Editing a minibinder against a single-stranded DNA-binding protein

The target is the single-stranded DNA-binding protein from Omnitrophica bacterium.

Target sequence: MSIEINSIVIGGNLTRDVVVKDIGSGRSVATFTVASNRTYIMNGEKKQEVAFIDVDVWGPMGQNCAKYLHKGSPVVVVGRIKQDTWQAQDGSKRSKLKVLASNVQFLSAGSSGQQGSSTPETDVDSTDFSWEE

Starting binder: SVYVFDLASGGFEGYEKRLLPNVVREALRQALLNKATKVYIKADRAFLRNIGFSDKEIEKFYKALREIAKEFKKKGLRVFILRN

All structures and binding outcomes here are computational estimates, and none has been measured.

1. The first round changes binder leucine 82 to alanine, at a third-strand position resting against target Phe129 and Trp131. Predicted binding is about the same, so the starting sequence remains the working design. Alanine still reaches both aromatic residues, suggesting that leucine's extra bulk adds little.

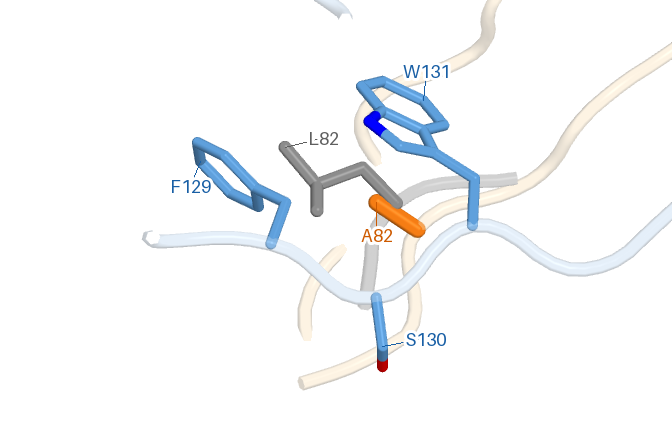
Leucine 82 to alanine near target Phe129 and Trp131, with the old side chain gray, the new one orange and target residues blue. These views use one predicted model apiece and draw its polar contacts as dashes; the description keeps to bonds found in a majority of the models.

2. Next is glutamate 26 to tyrosine, in the binder's first helix. The glutamate lies against target Val9, Ile10, Gly11 and Val76 and hydrogen-bonds to the Gly11 backbone. The variant is a poorer predicted binder and is dropped. It cannot be placed reliably on the target, perhaps because a neutral ring cannot reproduce the carboxylate's interaction.

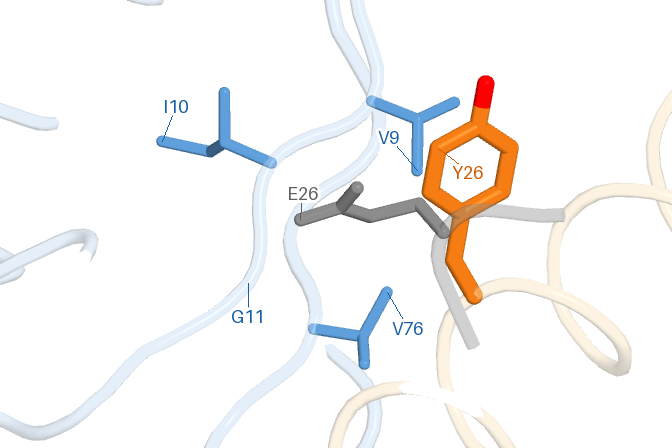
Glutamate 26 to tyrosine, with target Val9, Ile10, Gly11 and Val76.

3. In the same helix, alanine 27 to valine alters a residue that just grazes target Val76 and Leu107. The prediction hardly moves, and alanine stays. Valine settles against Val76, but the binder shifts and loses hydrogen bonds to target Gln105 and Ser108 while gaining one to Ser7. The gains and losses may cancel.

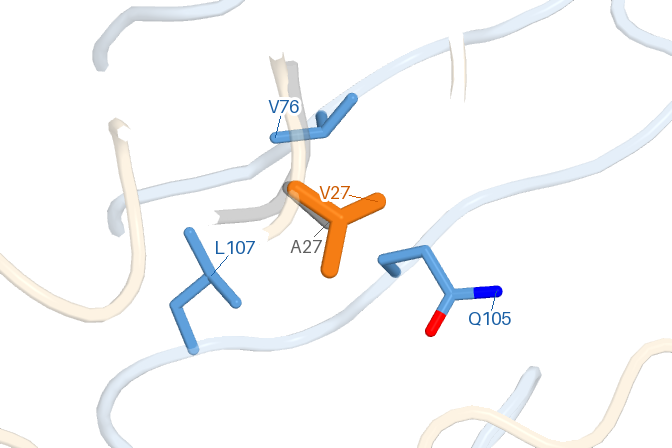
Alanine 27 to valine, with target Val76, Gln105 and Leu107.

4. Glutamate 26 to serine replaces the side chain that hydrogen-bonds to target Gly11 and touches the residues around it. This gives a poorer predicted binder, which is set aside. Its placement is uncertain. Serine is polar, but probably lacks the reach and charge this site favors.

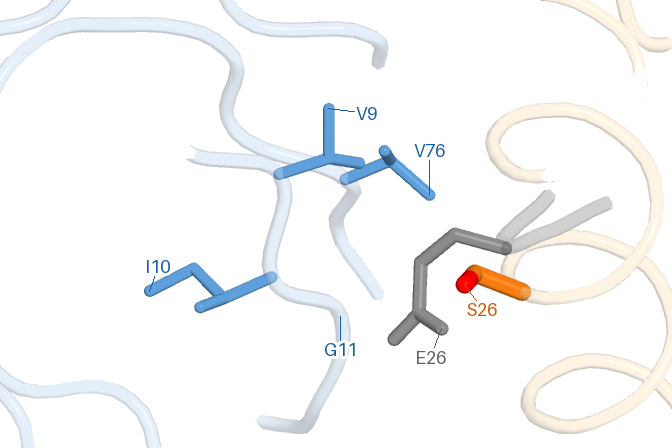
Glutamate 26 to serine, with target Val9, Ile10, Gly11 and Val76.

5. Alanine 31 to serine edits a first-helix residue in faint contact with target Leu107. The result is a far better predicted binder and becomes the working design. Serine's own contact is equally faint, but the binder repositions: its Phe5 meets target Leu107, its Leu7 forms a backbone hydrogen bond to target Gln105, and its Leu82 reaches target Pro120. The benefit may be indirect, through this new seating.

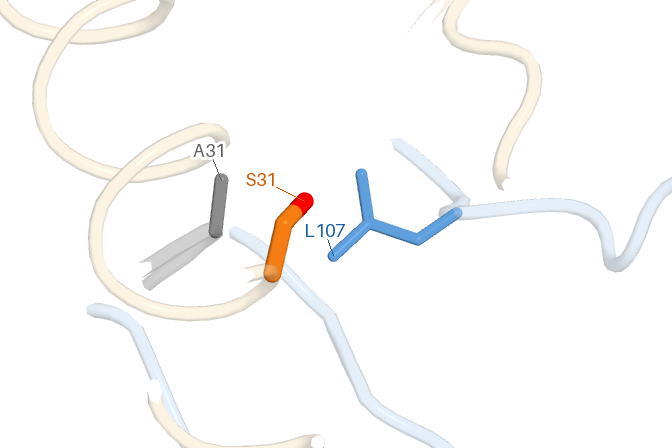
Alanine 31 to serine, beside target Leu107.

6. This round tries lysine 38 to threonine in the binder's second strand, where lysine makes no lasting contact with the target. A much poorer predicted binder results, so lysine is kept. Threonine makes no lasting contact either. The binder shifts and brings its Tyr40 and Phe80 onto target Trp131, which does not explain the drop.

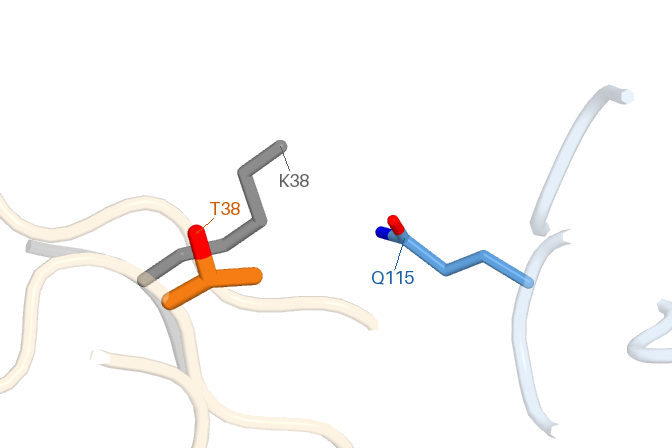
Lysine 38 to threonine, with target Gln115.

7. Glutamine 30 to arginine changes a first-helix residue that covers target Gly11 and Gly12 and hydrogen-bonds to the Gly11 backbone. The variant is a far poorer predicted binder and is discarded. Arginine still covers the glycines but bonds to target Asn13 instead, while binder Asn34 loses its own bond to Asn13. A long, charged side chain may suit this spot badly.

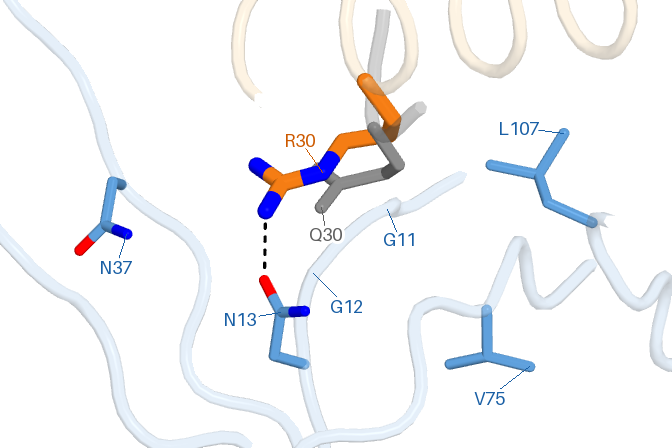
Glutamine 30 to arginine, with target Gly11, Gly12, Asn13 and Leu107.

8. In the binder's third helix, glutamate 71 to alanine removes a charge that has no regular partner on the target. It makes a poorer predicted binder and is not retained. Alanine has no partner either. Binder Leu82 leaves target Pro120, but the contacts offer no clear cause.

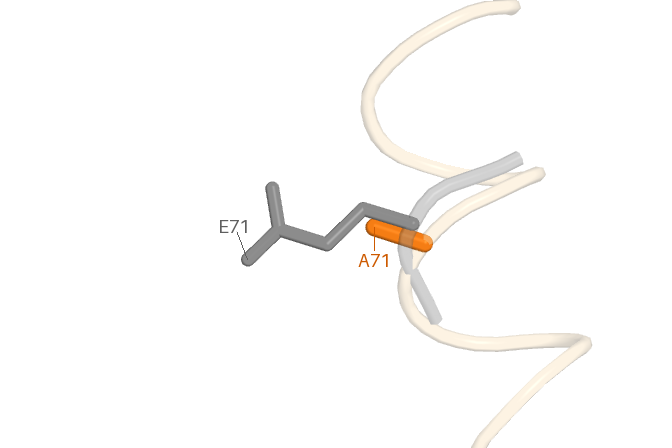
Glutamate 71 to alanine, with no target residue close enough to draw.

9. Glutamate 26 to glycine removes the side chain now touching target Ile10, Gly11 and Val76 and bonding to the Gly11 backbone. The edit yields a much poorer predicted binder, and glutamate stays. No dependable arrangement of the complex emerges. Glycine cannot supply the side-chain interactions and may also loosen the helix.

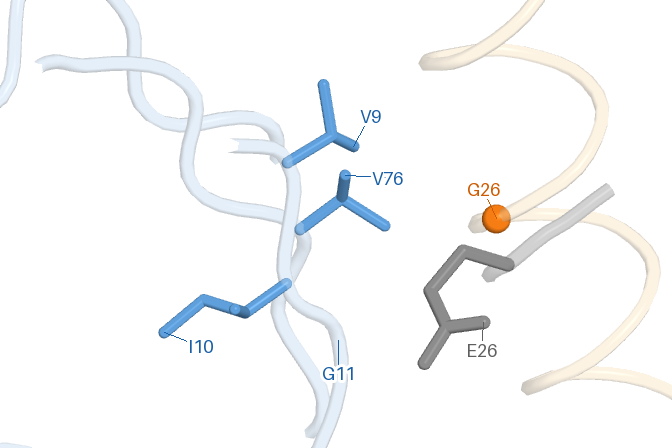
Glutamate 26 to glycine, with target Val9, Ile10, Gly11 and Val76.

10. Glutamate 13 to methionine falls in a binder loop, where glutamate only brushes target Asn103. This is a poorer predicted binder, so the working design stands. Methionine brushes target Ser102 instead, and binder Leu82 again leaves target Pro120. Such marginal contacts leave the reason unclear.

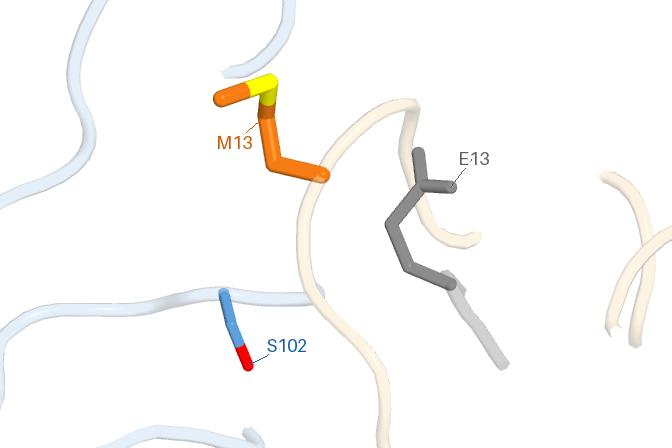
Glutamate 13 to methionine near target Ser102, with the old binder superimposed on the new pose.

11. Glutamine 30 to aspartate returns to the residue lying over target Gly11 and Gly12 and bonded to the Gly11 backbone. Out comes a far poorer predicted binder, which is dropped. The model cannot dock it with any certainty. Together with arginine, this suggests that either charge is unwelcome here, possibly because it is costly to bury.

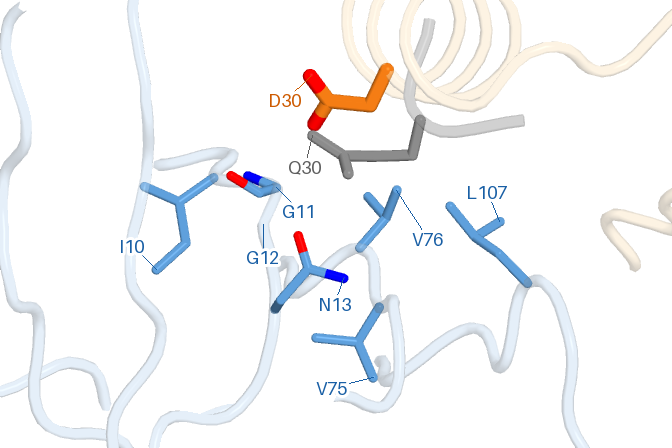
Glutamine 30 to aspartate, with target Gly11, Gly12, Val76 and Leu107.

12. Leucine 82 to valine shortens the binder side chain that now leans on target Pro120. The variant is neither a better nor a poorer predicted binder, and leucine remains. Valine holds no consistent target contact. As with alanine, this implies that the interface depends little on this side chain.

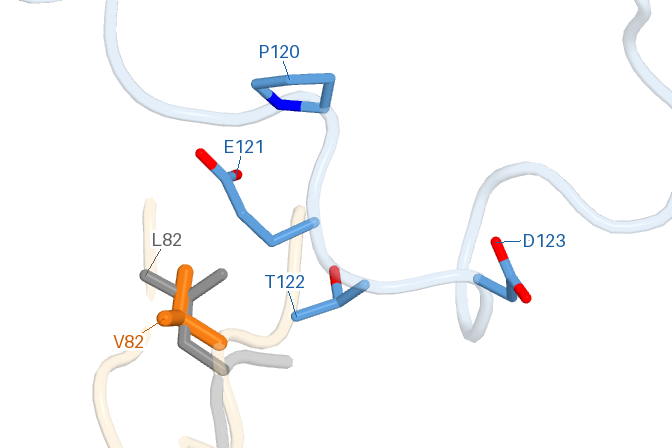
Leucine 82 to valine, with target Pro120, Glu121, Thr122 and Asp123.

13. Leucine 33 to phenylalanine edits a first-helix position without a stable target contact. This one is a better predicted binder and takes over as the working design. The ring reaches target Asn37, plausibly covering surface that leucine misses. The binder also shifts, so other changes may contribute: its Tyr40 meets target Trp131 and its Arg78 forms a salt bridge with target Glu133, although its Asn34 loses the bond to target Asn13.

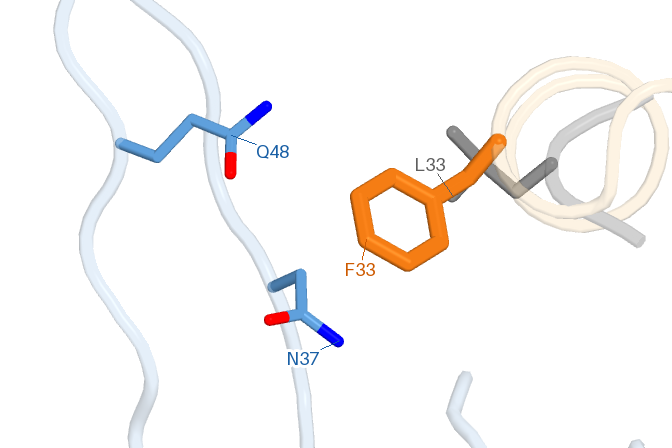
Leucine 33 to phenylalanine, with target Asn37 and Gln48.

14. Now comes glutamine 30 to valine. In the current design, glutamine still covers target Gly11 and Gly12 but no longer has its backbone hydrogen bond. Valine gives a better predicted binder and is carried forward. It keeps the glycine contacts and adds target Leu107, while binder Arg29 bonds to the Gly11 backbone and binder Asn34 regains target Asn13. A compact, uncharged side chain seems to fit this patch and leave the hydrogen bonding to its neighbors.

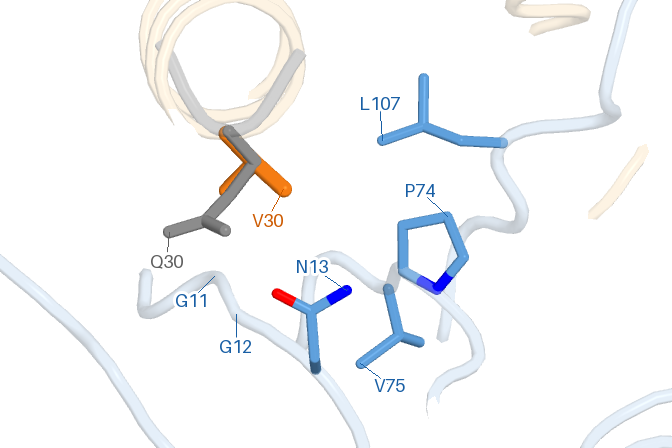
Glutamine 30 to valine, with target Gly11, Gly12, Asn13 and Leu107.

15. Glutamate 26 to glutamine keeps the length but removes the charge. At this stage glutamate touches target Val9, Ile10, Gly11 and Val76, bonds to the Gly11 backbone and forms a salt bridge with target Arg38. The amide makes a poorer predicted binder and is rejected. It retains only the valine contacts, and binder Arg29 loses its bonds to the backbone of target Gly11 and Asn37. The carboxylate itself appears to matter, consistent with the tyrosine, serine and glycine results.

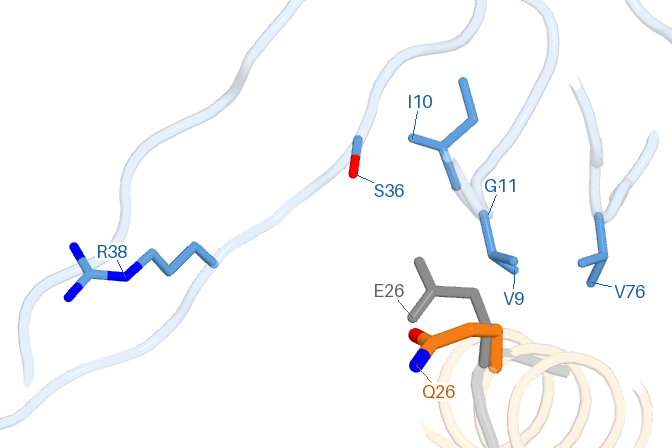
Glutamate 26 to glutamine, with target Val9, Gly11, Arg38 and Val76.

16. Leucine 19 to threonine alters a first-helix residue nestled against target Val9. The variant is a poorer predicted binder, so leucine is retained. Threonine only skims target Ser7 and Val9, and binder Ser9 loses its bond to the backbone of target Phe106. The shorter, more polar side chain probably gives up useful hydrophobic contact.

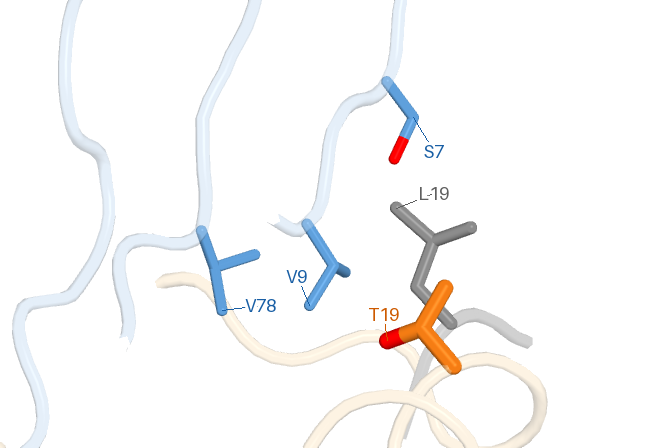
Leucine 19 to threonine, with target Ser7, Val9 and Val78.

17. Isoleucine 41 to phenylalanine enlarges a residue in the binder's second strand that scarcely reaches target Trp131. A poorer predicted binder follows, and the edit is dropped. The ring gets no firmer hold on Trp131, so the target contacts do not account for the decline.

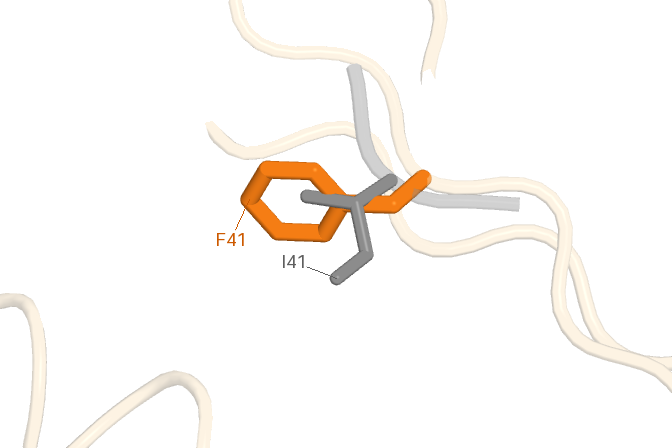
Isoleucine 41 to phenylalanine, with no target residue near enough to show.

The best design comes from round 14 and combines alanine 31 to serine, leucine 33 to phenylalanine and glutamine 30 to valine. It is a far better predicted binder than the start, with a confidently modelled interface.

Final binder: SVYVFDLASGGFEGYEKRLLPNVVREALRVSLFNKATKVYIKADRAFLRNIGFSDKEIEKFYKALREIAKEFKKKGLRVFILRN

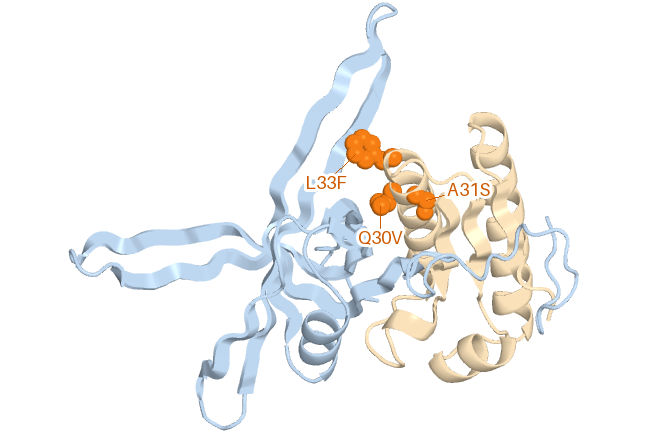
The final complex, with the target pale blue, the binder pale orange and the side chains that differ from the start as orange spheres.

The predictions favor a binder whose first helix lies across target Val9 to Asn13. Binder position 26 wants glutamate, which reaches the target's Gly11 backbone and Arg38. Position 30 favors compact, nonpolar valine over target Gly11, Gly12 and Leu107. Position 19 does better with leucine against target Val9, and position 33 with phenylalanine against target Asn37. Serine is strongly preferred to alanine at 31, apparently indirectly.

The modelled interface also relies on backbone hydrogen bonds, from the binder's first strand and following loop to target residues between Ser102 and Gly110, and from its C-terminal end to target Ser130 and Glu132. Binder Tyr40 and Phe80 meet target Trp131, while binder Arg66 and Arg78 pair with target Glu132 and Glu133, though none of these four was edited. Smaller nonpolar residues at 82, or valine at 27, make little predicted difference.

The predictions argue against removing the carboxylate at binder position 26, placing a charge at 30, or making 19 short and polar. They also favor keeping binder Glu13, Lys38, Ile41 and Glu71 over the replacements tried, even though these residues have little or no direct contact with the target.